The target is a putative GNAT-family N-acyltransferase from Cyclonatronum.

Target sequence: MLTANSKTQRKKGSLLRSGRFKNFTVKTASWHKHSHDLLKVRFSVFVHEQKVPIELEVDGYDPVSHHVVVYNNAGKPVATGRLTPDGKLGRMCVLKSYRGKYLGHLIMIHLMNKAFSDGRRIIELSAQTHAIPFYQKYGFNTVGRVYDDAGLPHQKMIYIRK

Starting minibinder sequence: QTVEELAGMNYEEFAAEAKRLAKSGKLSPSDAEFLVEIYPEELKRAASSSGGGFSSDKYNEILRSIARLLLKLLKSEKQ

Modelled complex:
Amino acid sequence: MLTANSKTQRKKGSLLRSGRFKNFTVKTASWHKHSHDLLKVRFSVFVHEQKVPIELEVDGYDPVSHHVVVYNNAGKPVATGRLTPDGKLGRMCVLKSYRGKYLGHLIMIHLMNKAFSDGRRIIELSAQTHAIPFYQKYGFNTVGRVYDDAGLPHQKMIYIRK
Amino acid sequence: QTVEELAGMNYEEFAAEAKRLAKSGKLSPSDAEFLVEIYPEELKRAASSSGGGFSSDKYNEILRSIARLLLKLLKSEKQ
């Protein structure tokens, strides 16, 4: 298995050159125009798979946030993520049948680049504890104690840009 | 509109209300389309997971959850 050295933020571009994303399109999405697509992905993962109550999936930040959505070649939304105006990543999810195809990586790159272009030096998130190793690969570190959010264990993580 | 009023609607009434809110600008068309779509889908999903039994209490619980979602979407549009 070939691995990039995560300490040095090895060039992620070599993975993108592999052609593995040729059947996917990443788009910036606006809530006003694309909430149907964004909510379809979120409902599938958070509500149906993870059993988050329907009304807790919406928290009021969506209309003012930056959204990214990944479509397959048939135009189906299959993955999404959100960056709030105060620099918090969230609502990161990939449809179950589309996991293992590095779509979370595509979303992370787009959202982190957006945060950097906004002048952010600190990016925050609340990670489900099983996802902490994923975010650590991007240089996020855990902060504080584990806590419950919507019935699932979470921990705050932060990234500090050099 | 209250949770009780919305949850007391049948599908045709709920869909008409969501479309009315979209036409008046209080709800985006995309949000209204999602609400209209999930109403029957969430009830169907619950009925399938019940193994053929489907109580009025579970039916009403789902309708209240969908109503709360609509109200949250309305508040998000009003900022």

All structures and binding effects described here are computed predictions, not measurements.

## Variant 1: E77F

Binder E77, in helix 4, only grazes target W31 and H32. What does E77F do to predicted affinity?

Result: It raises it. F77 rests against target H32, and binder S76 gains a contact with target G60. An aromatic ring probably offers the histidine a better packing surface than glutamate does. This variant becomes the reference, the best design so far and the basis for further substitutions.

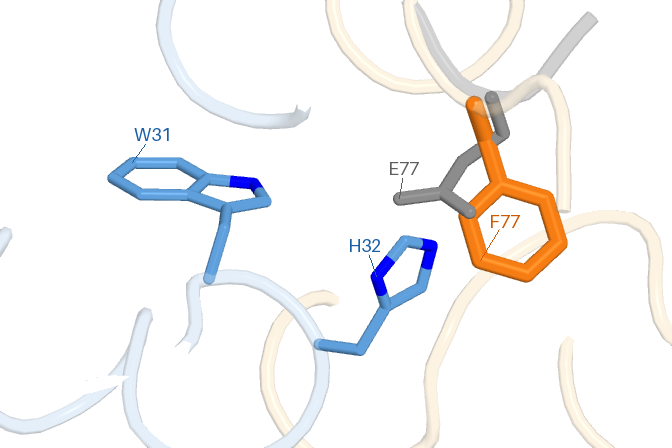
E77F near target W31 and H32, with the old side chain gray, the new one orange and target residues blue. Throughout, dashed lines are the polar contacts of just the one model drawn; only those that persist from model to model count as bonds in the text.

## Variant 2: R45H

Binder R45, in helix 3, lies against target H48 and hydrogen-bonds to it. What is the expected affinity change for R45H?

Result: A large decrease. The variant has no reliably predicted binding position. Histidine may be too short to reproduce arginine's contacts with target H48.

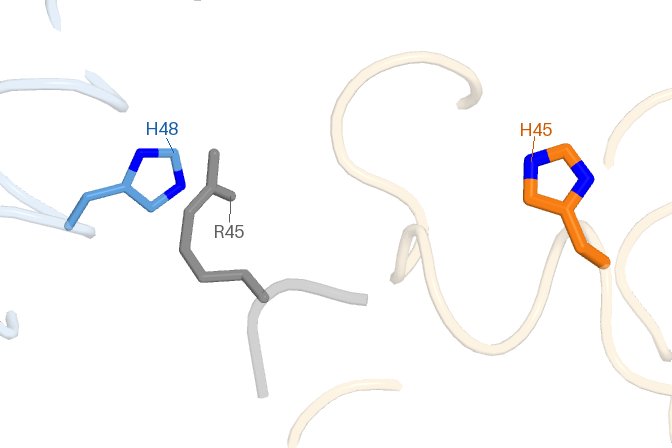
R45H near target H48, with the variant overlaid on the reference pose.

## Variant 3: R45Y

Tyrosine now replaces binder R45, the hydrogen-bonding and packing partner of target H48. How would you characterise the predicted binding of R45Y?

Result: Greatly impaired, and again the binder cannot be placed with confidence. Since neither ring stands in for arginine, the site seems to favor its flexible reach or its charged, hydrogen-donating tip.

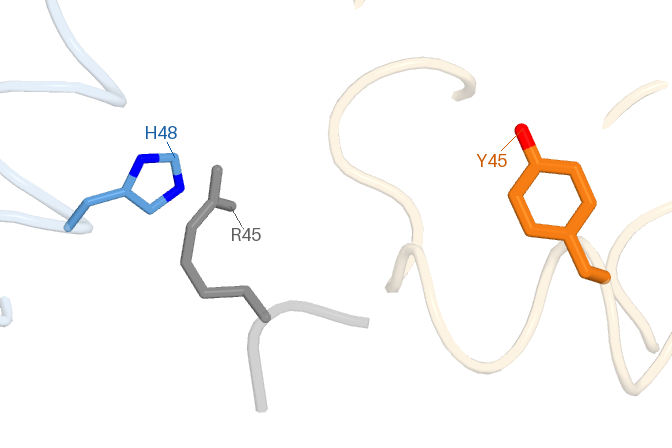
R45Y near target H48, with the variant overlaid on the reference pose.

## Variant 4: I38E

Binder I38, in helix 3, sits against target F43. Is I38E predicted to be deleterious to binding?

Result: Yes, strongly so in this reference. No dependable model of the complex emerges. Placing a charge beside an aromatic ring may carry a cost, but there are no trustworthy contacts to confirm that explanation.

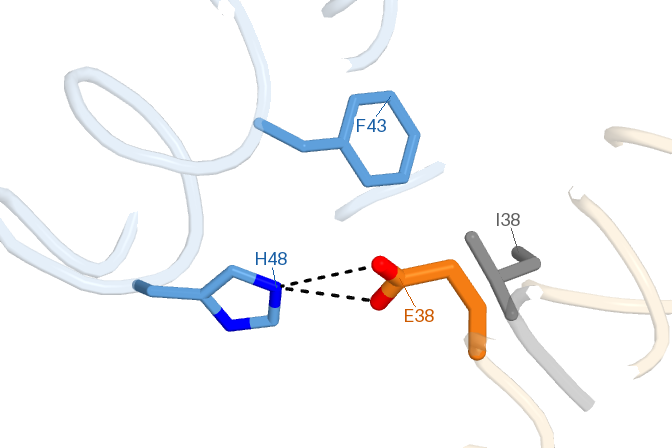
I38E beside target F43 and H48.

## Variant 5: L73Q

Binder L73, in helix 4, makes a nonpolar contact with target V58. What does L73Q do to predicted affinity?

Result: It reduces it sharply, leaving the bound arrangement uncertain. Glutamine is close to leucine in size, so its polar amide is the likelier mismatch with the target's valine.

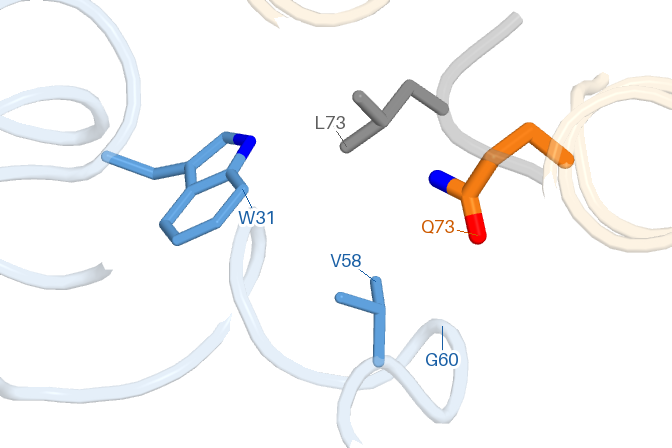
L73Q with target W31, V58 and G60.

## Variant 6: L69E

Binder L69, in helix 4, nestles against target I54 and V58. What is the expected affinity change for L69E?

Result: A large decrease, with no convincing placement on the target. A carboxylate here would probably have to shed water against hydrophobic side chains that offer no hydrogen bonds in return.

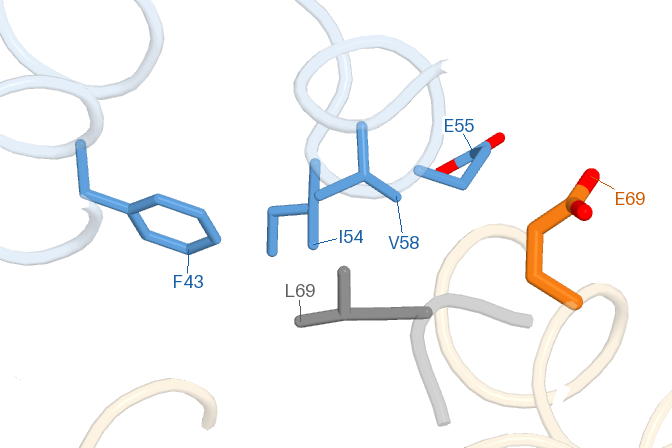
L69E overlaid on the reference pose, with target F43, I54, E55 and V58.

## Variant 7: F34R

Binder F34, in helix 3, fits among target H36, L39, K40 and F43. How would you characterise the predicted binding of F34R?

Result: Severely impaired, and the new contacts cannot be assigned. The substitution removes a broad nonpolar ring and may also bring a repelling positive charge close to target K40.

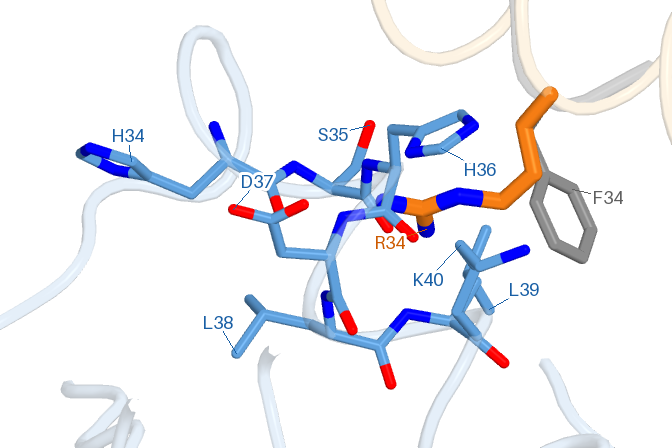
F34R overlaid on the reference pose, with target residues including H36, L39 and K40.

## Variant 8: E37K and L69I

Binder E37, in helix 3, hydrogen-bonds to target H36 and forms a salt bridge with target K40. Binder L69 touches target I54 and V58. Is E37K with L69I predicted to be deleterious?

Result: Yes, highly deleterious, and no reliable pose is found. The charge reversal could repel target K40, while isoleucine's different branching could disturb packing. Their separate effects are unknown.

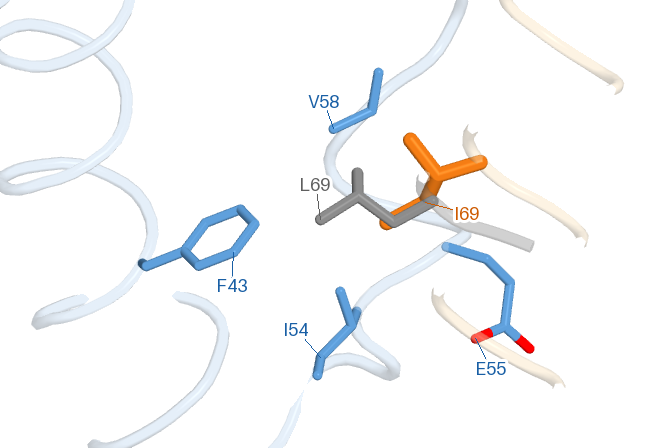
L69I with target F43, I54, E55 and V58.

## Variant 9: A47K

Binder A47, in helix 3, makes no consistent contact with the target. What does A47K do to predicted affinity?

Result: It raises it. K47 has no regular partner on the target either, so the contacts do not explain the gain. The reference now carries A47K and E77F.

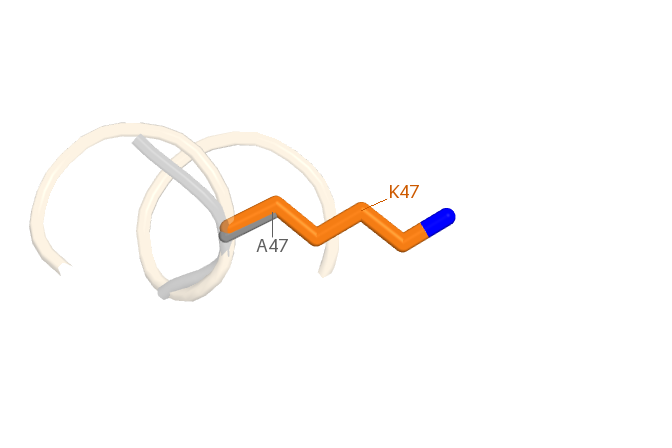
A47K, with no target residue close enough to be drawn.

## Variant 10: E37N and L73I

Binder E37 hydrogen-bonds to target H36 and meets target K40 through packing and a salt bridge. In this reference, binder L73 only brushes target W31 and V58. What is the expected affinity change for E37N with L73I?

Result: A large decrease. N37 keeps the hydrogen bond but loses target K40, and I73 just skims target V58. Target K40 also loses its contact with binder F34 and its salt bridge with binder E41, while binder K72 stops packing against target E55. Removing a negative charge beside the target's lysine is a plausible cause, though L73I may contribute.

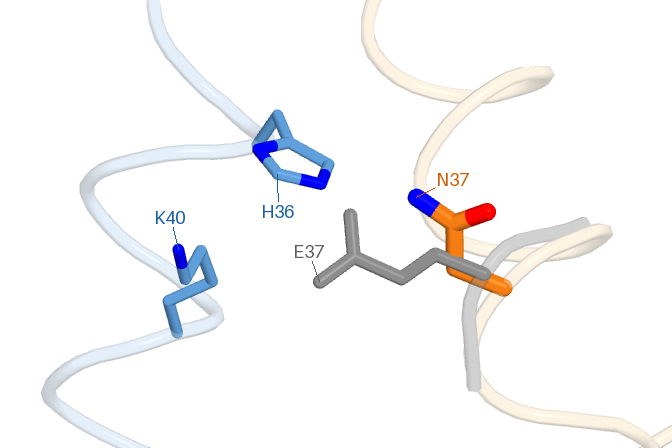
E37N beside target H36 and K40.

## Variant 11: I38E

Binder I38 still leans on target F43, but the reference now includes A47K. How would you characterise the predicted binding of I38E here?

Result: Essentially unchanged, and the reference keeps I38. E38 maintains the packing and adds a hydrogen bond to target H48. That bond may offset losses elsewhere: packing of binder E37 against target K40, packing of binder E42 against target H48, and binder E41's salt bridge. The contacts do not reveal why the same substitution fares so much worse in variant 4, so this tolerance deserves caution.

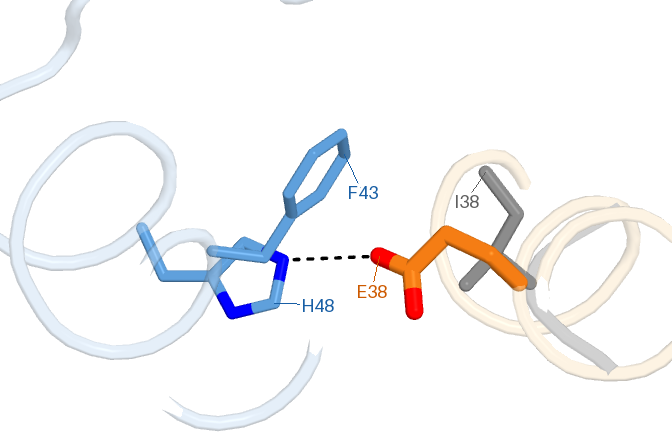
I38E with target F43 and H48.

## Variant 12: E33L and E41Q

In helix 3, binder E33 touches target H36, and binder E41 forms a salt bridge with target K40. Is E33L with E41Q predicted to be deleterious?

Result: Yes, deleterious. L33 still touches target H36, but Q41 has no lasting target contact, and binder E37 no longer packs against target K40. Weaker charge pairing is a likely reason, although neither substitution is tested alone.

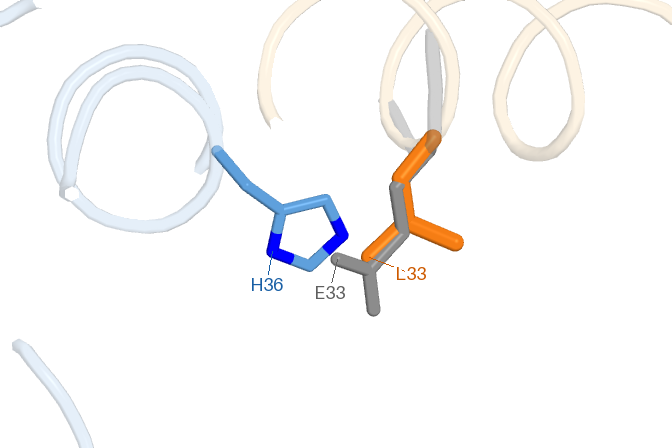
E33L beside target H36.

## Variant 13: F34L

The ring of binder F34 contacts target H36, L39, K40 and F43. What does F34L do to predicted affinity?

Result: It reduces it greatly. L34 reaches the same residues, yet binder S28 loses its packing with target H32, as does binder E37 with target K40. The backbone hydrogen bond from binder D31 to target S35 also disappears. Leucine may fill the site less completely and shift the binder, suggesting that size and shape matter alongside hydrophobicity.

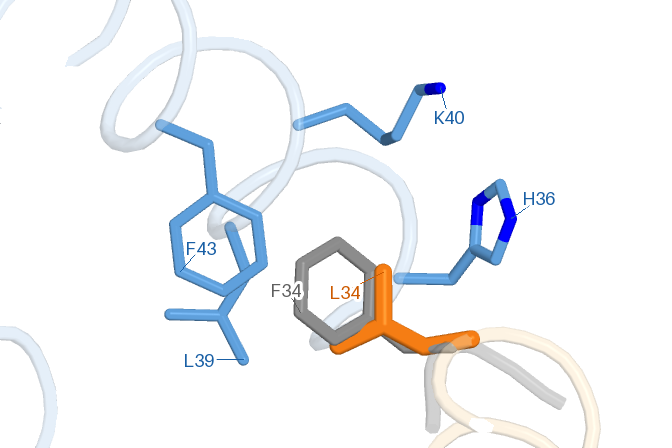
F34L among target H36, L39, K40 and F43.

## Variant 14: S49E and S76I

Binder S49, in helix 3, has no stable target contact, while binder S76, in helix 4, touches target P63. What is the expected affinity change for S49E with S76I?

Result: An increase. E49 forms a salt bridge with target K51, and I76 lies against target P63. The gain comes even though target E55 loses a hydrogen bond from binder S65 and packing from binder K72. The new charge pair, a more hydrophobic partner for the proline, or both could be responsible. Both substitutions join the reference.

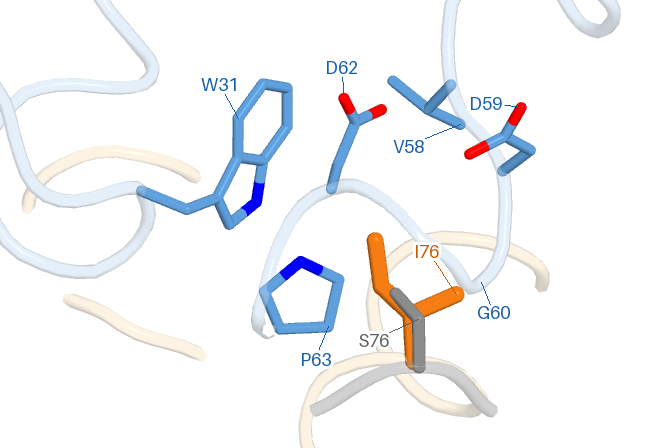
S76I with target residues including W31, V58, G60 and P63.

## Variant 15: S28R and F77G

Binder S28, in a loop, and binder F77 both rest against target H32. How would you characterise the predicted binding of S28R with F77G?

Result: Greatly impaired. R28 makes only glancing contact with target W31, H32 and S35, and G77 has no steady partner. Binder S30 loses its hydrogen bonds to target S35 and H36, although binder S65 and K72 recover their lost contacts with target E55. A bulky arginine may displace the loop, while glycine removes the ring and may loosen the helix end. Either could account for the drop.

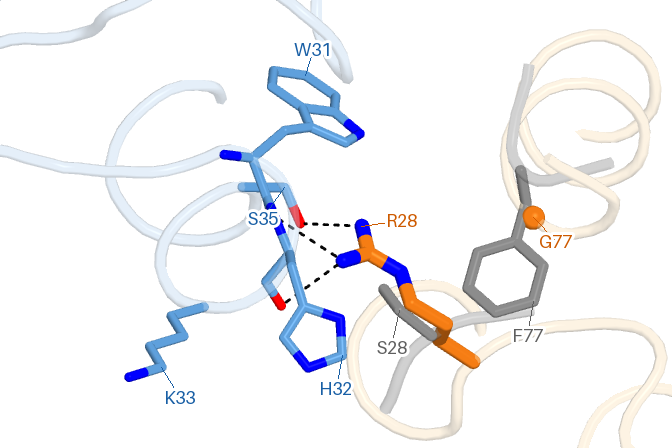
S28R and F77G with target W31, H32, K33 and S35.

## Variant 16: E49T

Binder E49 forms a salt bridge with target K51. Is E49T predicted to be deleterious to binding?

Result: No, it is about neutral, and the reference keeps E49. T49 makes no persistent target contact, so the salt bridge appears to add little, perhaps because water competes for both charges. This points indirectly to S76I as the more useful substitution in variant 14.

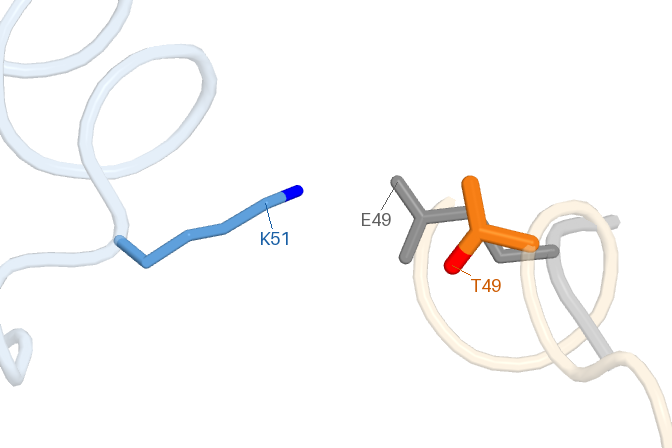
E49T near target K51.

## Variant 17: I38E and R45H

Binder I38 contacts target F43, and binder R45 both packs against and hydrogen-bonds to target H48. What does I38E with R45H do to predicted affinity?

Result: It reduces it steeply. E38 scarcely reaches target H48, and H45 has no consistent target contact. Binder E42 loses its hydrogen bond to target H48, binder E41 its salt bridge with target K40, and binder S28 its packing with target H32. R45H is already damaging alone in variant 2, so it may be enough to explain the loss, though I38E could add to it.

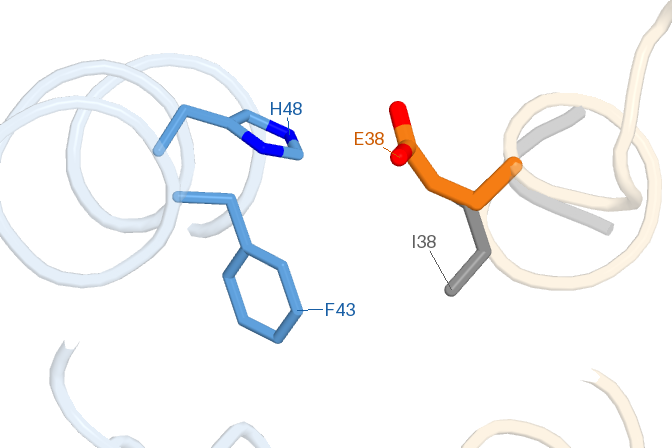
I38E near target F43 and H48.

## What the predictions favor

The best design is variant 14, which carries A47K, S49E, S76I and E77F. Its interface is confidently modelled, and it is predicted to bind far better than the starting design.

Final sequence: QTVEELAGMNYEEFAAEAKRLAKSGKLSPSDAEFLVEIYPEELKRAKSESGGGFSSDKYNEILRSIARLLLKLLKIFKQ

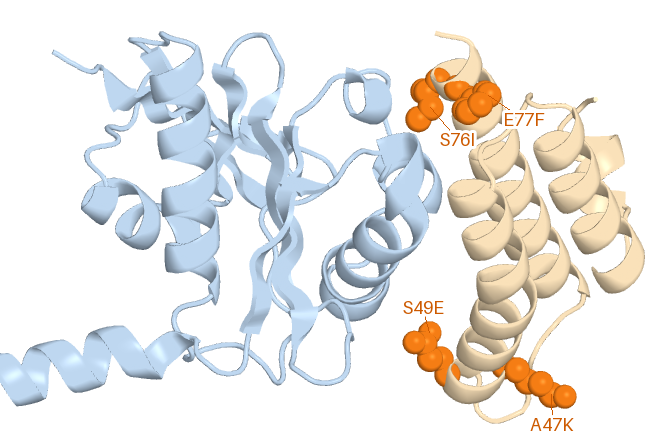
The final complex, with the target pale blue, the binder pale orange and side chains that differ from the start as orange spheres.

On binder helix 3, the predictions favor a large aromatic residue, F34, against target H36, L39, K40 and F43. They also favor a long hydrogen-bond donor, R45, which joins binder E42 at target H48. Acidic residues at binder positions 37 and 41 appear to suit target K40, though that evidence comes from paired substitutions. Isoleucine is the safer choice at binder position 38, where glutamate gives mixed outcomes.

On binder helix 4, they favor nonpolar side chains: L69 against target I54 and V58, L73 near target V58, F77 against target H32 and probably I76 against target P63. Elsewhere on the binder, position 49 tolerates losing its charge, and K47 helps for reasons the contacts do not show.

The predictions argue against placing a charge at binder position 34 or 69, making position 73 polar, shrinking F34 to leucine, or exchanging R45 for a ring. More tentatively, they favor keeping binder S28 small and preserving the nearby hydrogen bonds from binder S30 to target S35 and H36.